The nanobody covered a mostly helical surface of a DUF4376 domain-containing protein from Paracoccaceae, where a phenylalanine and several aliphatic side chains lay among arginines and acidic residues. All structures and binding outcomes here were computed predictions, with no experimental measurements behind them.

Target sequence: MSKTGRPGRRDEVDEERDRRITAGFTFQGHVFDCDAASRQNISGAATLAIGAMASGALAGDLRWHGAADDFAWLSQNNAAVPMDSQTVFAFGAAAAEHVRLHVFAARVVKDMALIPNDYQDDSYWPS

Starting nanobody (VHH): QVQLQESGGGLVQAGGSLRLSCAASGSISSINVMGWYRQAPGKQRELLASIFSQGGIVYADSVKDRFTISRDNAKNTVYLQINSLKPEDTAVYYCNSKILSPSGDILDYWGQGTQVTVSS

In silico complex, binder last:
Amino acid sequence: MSKTGRPGRRDEVDEERDRRITAGFTFQGHVFDCDAASRQNISGAATLAIGAMASGALAGDLRWHGAADDFAWLSQNNAAVPMDSQTVFAFGAAAAEHVRLHVFAARVVKDMALIPNDYQDDSYWPS
Amino acid sequence: QVQLQESGGGLVQAGGSLRLSCAASGSISSINVMGWYRQAPGKQRELLASIFSQGGIVYADSVKDRFTISRDNAKNTVYLQINSLKPEDTAVYYCNSKILSPSGDILDYWGQGTQVTVSS
Repeated sequence: MSKTGRPGRRDEVDEERDRRITAGFTFQGHVFDCDAASRQNISGAATLAIGAMASGALAGDLRWHGAADDFAWLSQNNAAVPMDSQTVFAFGAAAAEHVRLHVFAARVVKDMALIPNDYQDDSYWPS
Repeated sequence: QVQLQESGGGLVQAGGSLRLSCAASGSISSINVMGWYRQAPGKQRELLASIFSQGGIVYADSVKDRFTISRDNAKNTVYLQINSLKPEDTAVYYCNSKILSPSGDILDYWGQGTQVTVSS
């Protein structure tokens, strides 16, 4: 099937990028939200995790945040996923990687002479 | 800073093949995407193929059946195999790398290009 492109449709590629980013990302077998608010919260948690590790929090410590309950992050299907400070840092890195990969994928599609009509096909985007 | 050096261009008869190489040096750990573009006289530069640091590959529709991009990580070199060449493939072929700056901008680095000329 021909993939005849449309000139000047850069906005549509950016919209597809953003839809894929906000659809969520997989980390350790769970899918997590990645809308703007979620990214803000993840960045904040990763920052606190860095501080906890610098203060001696060890792997396996689920109370690194200083509360009486285990620290956990809710997945998209509402599973509470326990995370120590090292895991929260890795979680923040995974969220950032999800965004980064999509930003670069969108840029590659936009570099095509004609943006292909099937730009929404999974073959253009990270999984 | 990234420096890119293309090689492998030349004069070839229609139906022939060439393998282009792009050796990367400098801040190569920061490269997220490497790709091949071409520019014929009087035309805009067009993407042919890209390879992502994680191994993903994207081709422009016009070349998908005839061109193959690959990478040798040990040599920090990206290749473009161009087969079944036609006079329409005559162009300067450029290597590109894309890096994420600390400010979040995408920076493009280009090689000086290698000429491919396809005679009938």

Numbering runs sequentially along each chain and follows no antibody scheme. In the starting model, binder N32, V33, F52, K98, L100 and I106 surrounded target F104, while binder L47, S50, F52 and V58 met target V108. Binder K98 formed a salt bridge with target D111, as binder D108 did with target R107. Each mutant was compared with the parent sequence, meaning the best design up to that point.

With D108N in CDR3, engagement with the target likely faded. The aspartate had paired with target R107 while sitting near the like charge of target D111. Asparagine kept the shape but removed the charge, and the mutant could not be placed reliably on the target. The salt bridge may have been worth more than any relief from repulsion.

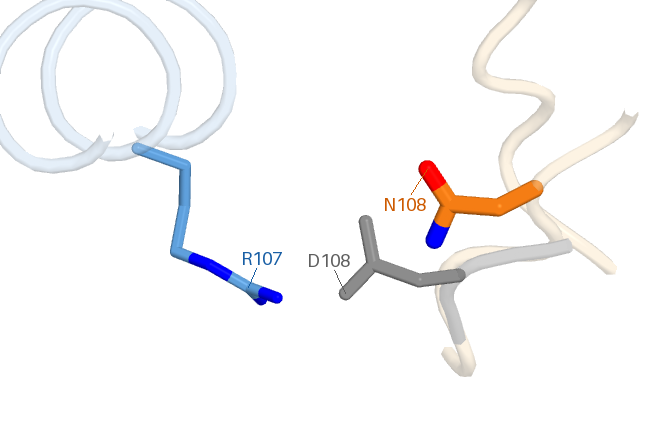
D108N beside target R107, with the old side chain in gray, the new one in orange and the target residue in blue. Each close-up shows one of several predicted models, with close polar atoms joined by dashes; a bond that most other predictions lack is treated as absent in the text.

For D108Y, the computed result was much weaker binding. Tyrosine also removed the charge facing target R107, and it put a bulky ring in its place. No dependable binding geometry emerged, so crowding was only a possible explanation for the size of the loss.

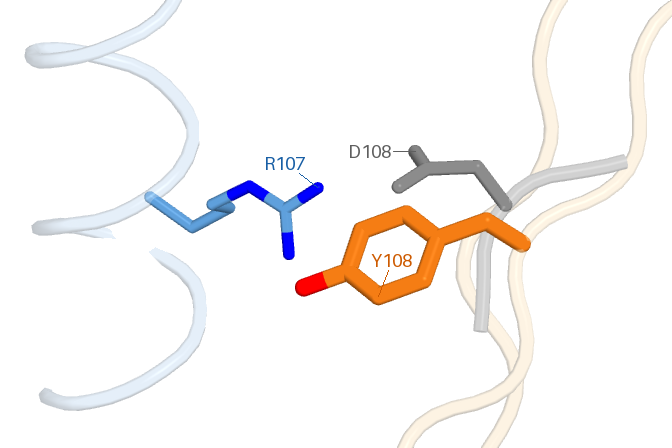
D108Y laid onto the earlier design's pose, with target R107.

N32D in CDR1 was predicted to roughly preserve the affinity of the parent sequence. A hydrogen bond to target R100 became a salt bridge, contact with target F104 stayed, and binder L47 gained a backbone hydrogen bond to target D111. The cost of stripping water from a carboxylate may have offset the new attraction. The substitution was not kept.

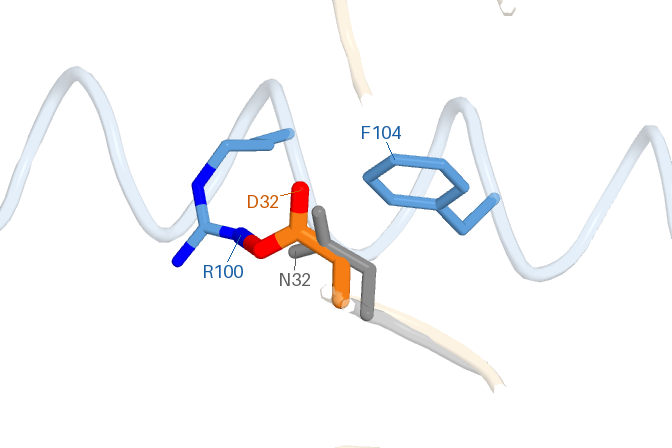
N32D with target R100 and F104.

The L100M mutant's engagement with the target likely intensified. This CDR3 leucine had rested against target R100 and F104, and methionine kept those contacts while also reaching target V103. Its longer, unbranched side chain presumably followed the helix surface more easily. L100M became part of the parent sequence.

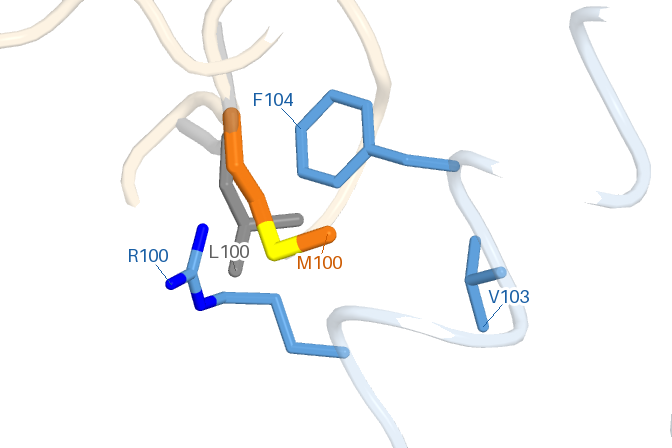
L100M with target R100, V103 and F104.

Computed binding for S50W in CDR2 was far weaker. The small serine had sat directly against target V108, and with tryptophan there was no trustworthy model of the complex. A reasonable inference was that an indole ring needed more room than this part of the interface offered.

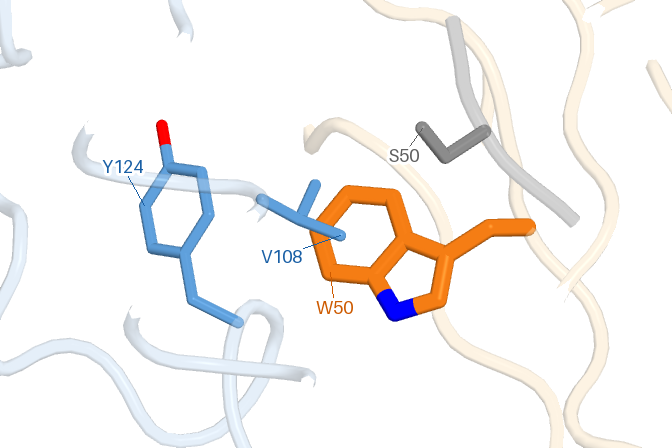
S50W with target V108 and Y124.

I106A in CDR3, compared with the parent sequence, was predicted to enhance affinity greatly. Isoleucine had touched target V103, F104 and R107. Alanine gave up V103, kept the others and added a hydrogen bond from its backbone to R107. Elsewhere, binder N32 reached target L101 and binder L47 formed a backbone hydrogen bond with target D111, although binder F52 lost target V108. Trimming the branched side chain may have let the loop settle closer. I106A was carried forward alongside L100M.

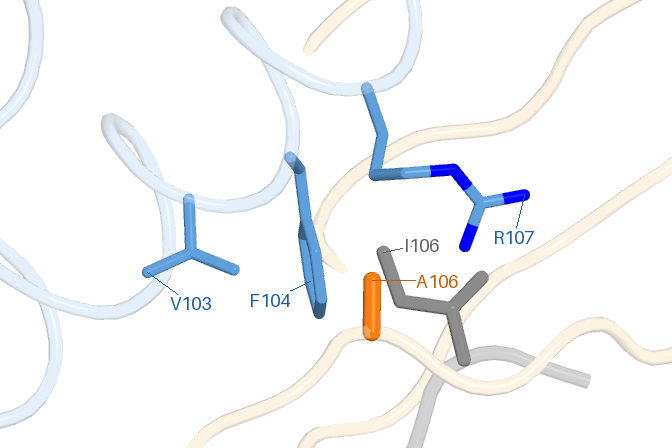
I106A with target V103, F104 and R107.

With V33P in CDR1, the hold on the target likely weakened. Proline still met target F104, as valine had, but neighbouring binder N32 lost its hydrogen bond to target R100 and its packing against R100 and L101. Proline restricts the backbone and lacks an amide hydrogen, so it probably disturbed the way the loop presented N32.

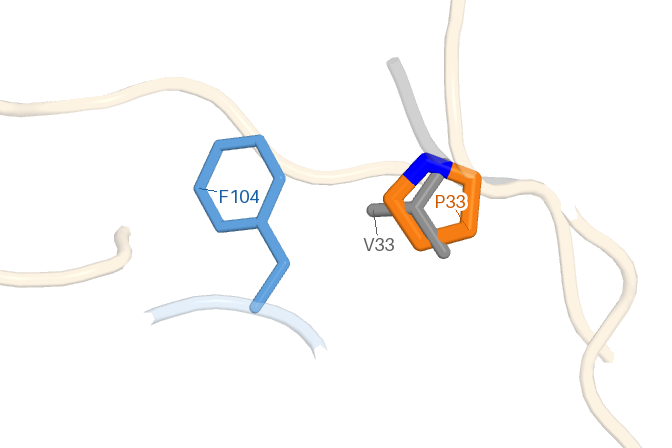
V33P with target F104.

The computed outcome for the reversion M100L was essentially unaltered binding. With A106 now present in the binder, leucine contacted target R100 and V103 but lacked methionine's contact with F104. Leucine had not reached V103 in the starting design, which could explain why methionine's advantage depended on the background. The parent sequence kept M100.

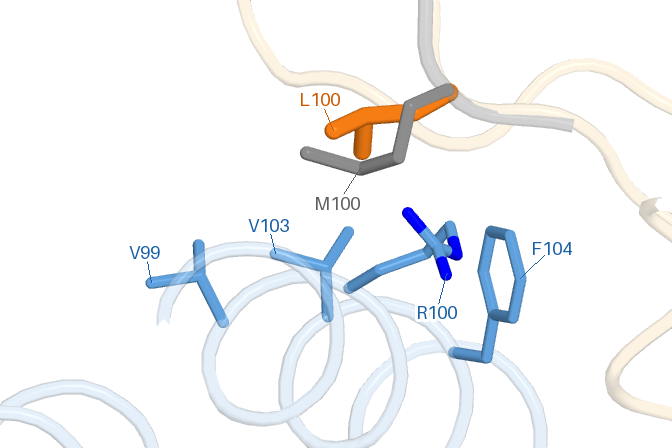
M100L with target V99, R100, V103 and F104.

A106Y was predicted to reduce affinity relative to the parent sequence. Tyrosine lay against target R100, V103 and F104, giving up alanine's contact and backbone hydrogen bond with target R107. Binder M100 also lost target V103 and F104. The ring seemed to take over surface that methionine already covered, consistent with this position suiting a small residue.

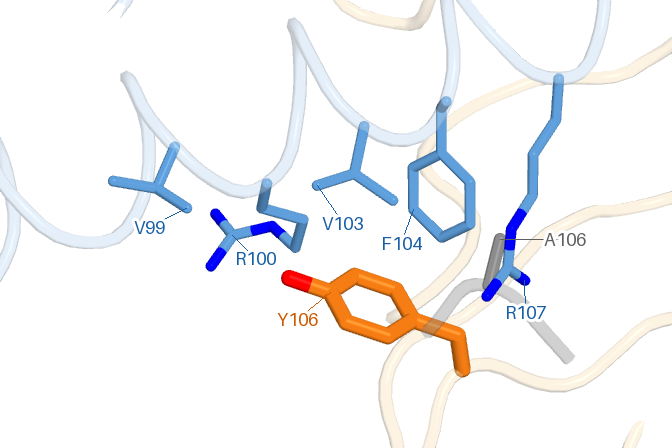
A106Y with target V99, R100, V103, F104 and R107.

The K98L mutant's engagement likely fell off sharply. Leucine retained this CDR3 position's packing against target F104 and R107 but could not form the salt bridge to target D111, and the hydrogen bond from binder A106 to R107 disappeared too. Lysine's pairing with D111 apparently outweighed the drawback of lying near the positive R107.

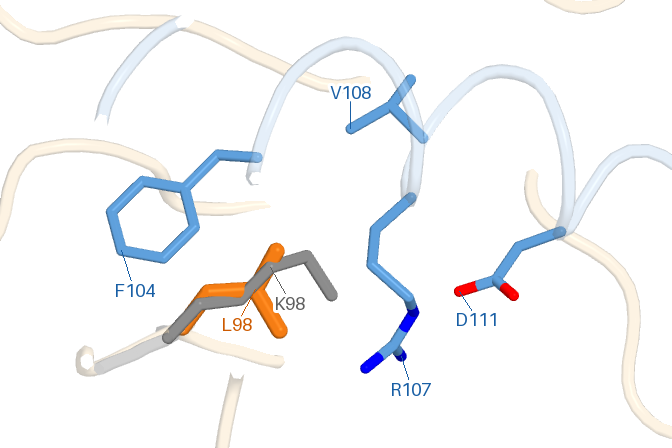
K98L with target F104, R107, V108 and D111.

For M100E, binding was computed to be much weaker. Glutamate still touched target R100 and F104, but it lost V103 and made no salt bridge with the arginine. Binder F52 regained target V108, while contacts were lost between binder N32 and target L101, binder E46 and target A113, and the backbones of binder L47 and target D111. An unpaired charge was probably a poor match for this greasy patch.

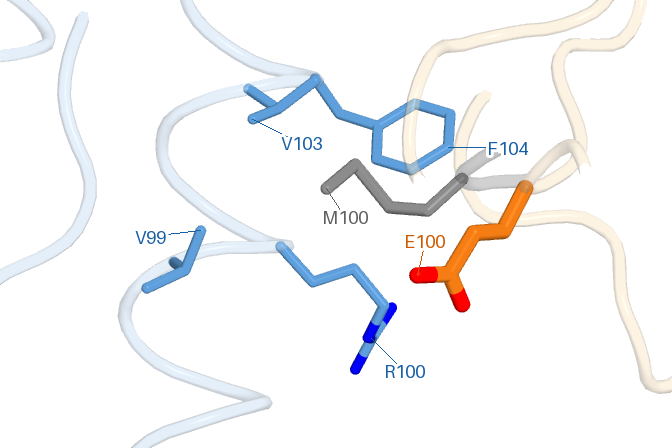
M100E with target V99, R100, V103 and F104.

I99S in CDR3 was predicted to cut affinity to far below that of the parent sequence. Both residues only grazed target F104, so direct contacts did not explain the result. Binder N32, E46, L47 and F52 showed the same changes as in M100E. Isoleucine may have supported the loop's shape in a way that a small polar residue could not.

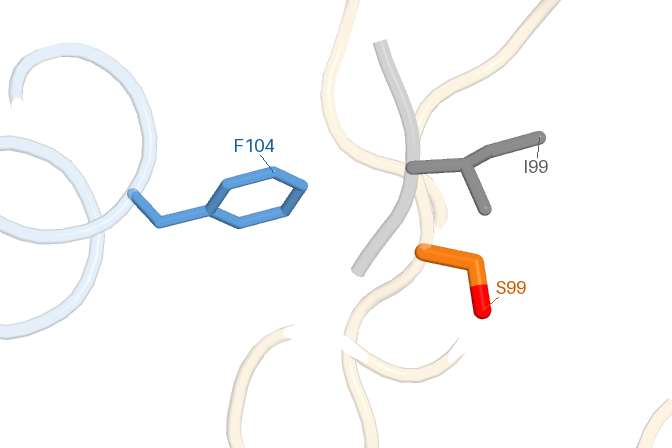
I99S with target F104.

With N32K, engagement likely dropped steeply. Asparagine had hydrogen bonded to target R100 and lain against R100, L101 and F104, whereas lysine touched target V108 instead. Binder F52 also picked up V108, and binder E46 lost target A113. Since aspartate had been tolerated here earlier, the likely trouble was a long, positive side chain beside the target's arginine.

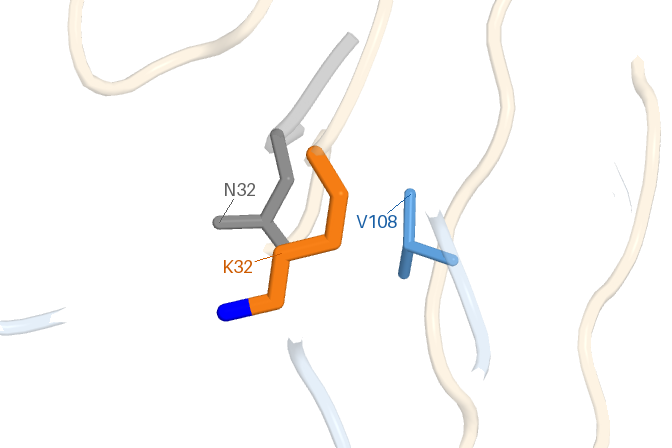
N32K with target V108, the old binder laid onto the new pose.

D108N, now made on the parent sequence carrying L100M+I106A, gave far weaker computed binding. Once again the charge that paired with target R107 was gone, and the complex could not be modelled with confidence. The gains elsewhere in CDR3 had apparently not made this salt bridge dispensable.

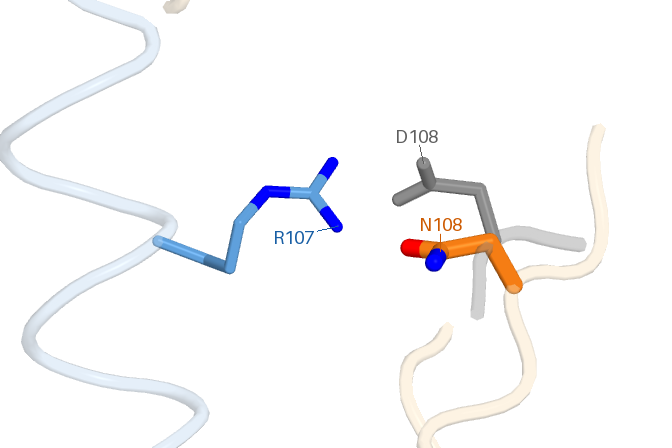
D108N laid onto the earlier design's pose, with target R107.

V58N in CDR2, compared with the parent sequence, was predicted to reduce affinity severely. Valine had nestled against target V108 and Y124, while asparagine only brushed those residues and S123. The whole binder shifted, with the same changes at its N32, E46, L47 and F52 as in M100E. A polar amide seemed unable to replace the nonpolar contact that steadied this side of the interface.

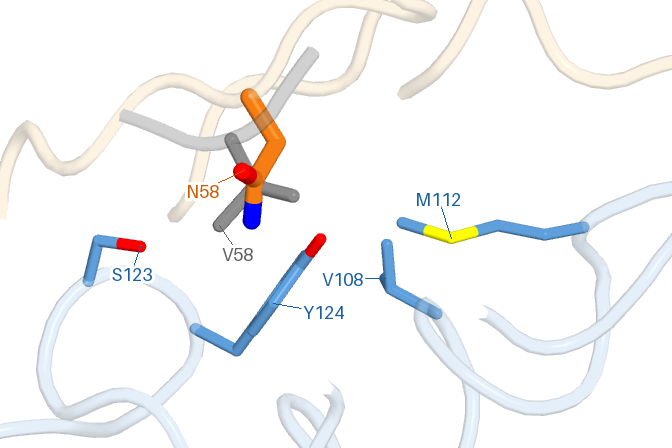
V58N with target V108, M112, S123 and Y124.

The K98I mutant's engagement with the target likely faded a great deal. Its placement was too uncertain to read contacts from, but isoleucine, like leucine, had no charge to offer target D111. Together these substitutions suggested that hydrocarbon packing alone could not do the lysine's job.

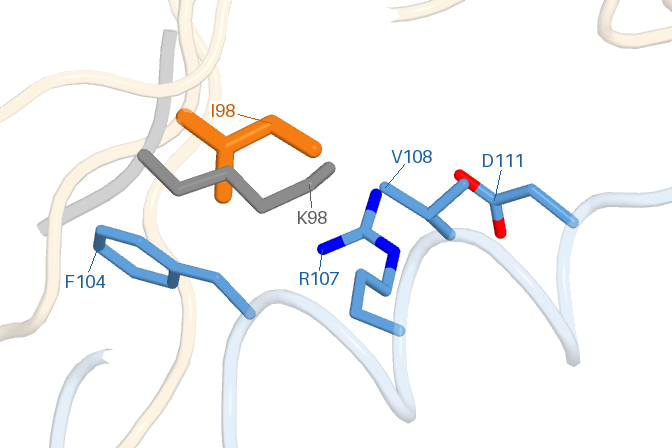
K98I with target F104, R107, V108 and D111.

The computation for F52M in CDR2 gave weaker binding. Phenylalanine had covered target F104 and A105, whereas methionine met target L101 and P126. Binder N32 also lost its packing against target R100, and binder E46 its contact with target A113. The flat, rigid ring probably fitted beside F104 better than a flexible chain did.

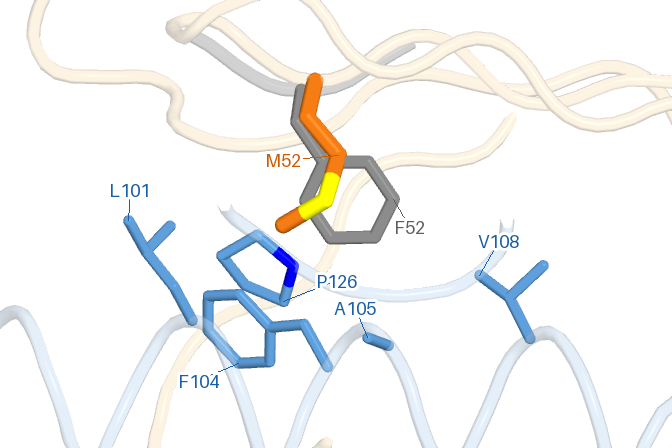
F52M with target L101, F104, A105, V108 and P126.

Y59T in CDR2 was predicted to leave affinity about where the parent sequence had it. Tyrosine and threonine each made only glancing contact with target M112, so there was presumably little to gain or lose. The substitution was not carried forward.

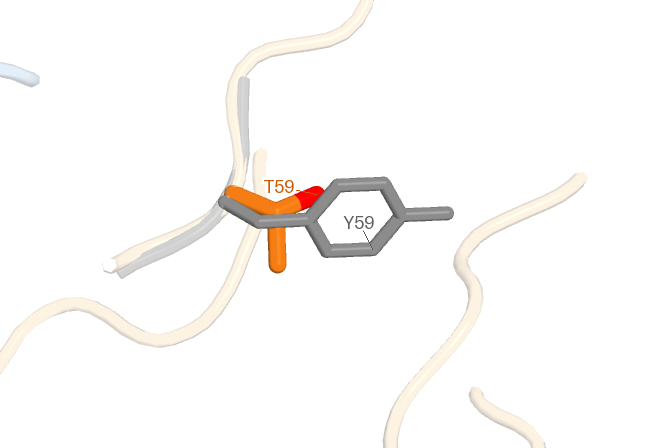
Y59T, with no target residue close enough to be drawn.

The best design overall was L100M+I106A, which had a confidently modelled interface and was predicted to bind far better than the starting nanobody.

Final sequence: QVQLQESGGGLVQAGGSLRLSCAASGSISSINVMGWYRQAPGKQRELLASIFSQGGIVYADSVKDRFTISRDNAKNTVYLQINSLKPEDTAVYYCNSKIMSPSGDALDYWGQGTQVTVSS

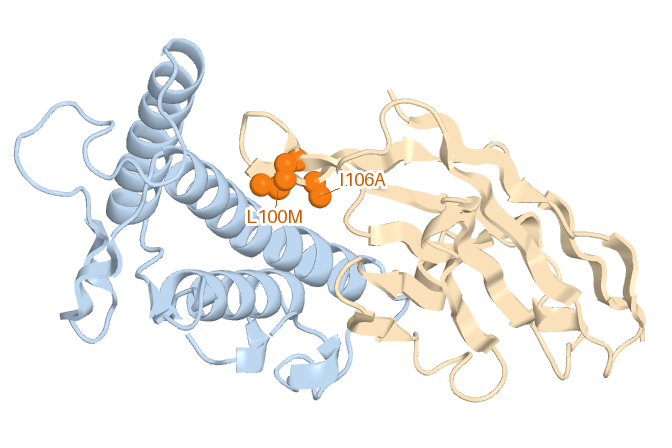
The whole final complex, with the target in pale blue, the binder in pale orange and the L100M+I106A side chains as orange spheres.

For this target, the predictions favored a binder that covered the nonpolar surface around target V103, F104 and V108 while pairing with the charges beside it. That meant lysine at binder position 98 for target D111 and aspartate at binder position 108 for target R107. The preferred nonpolar cover came from an aromatic ring at binder 52, valine at 58 and methionine at 100, where leucine did about as well once 106 was alanine. Position 106 was best kept small, with its backbone able to reach target R107, and binder 32 suited asparagine or aspartate opposite target R100. Binder framework residues Y37 and L47 also hydrogen bonded to target D111, though neither was varied.

The predictions argued against neutralizing binder 98 or 108, placing large rings at 50 or 106, and putting lysine at 32 or proline at 33. They also disfavored polar or charged replacements at binder 58, 99 and 100, even though position 99 hardly reached the target.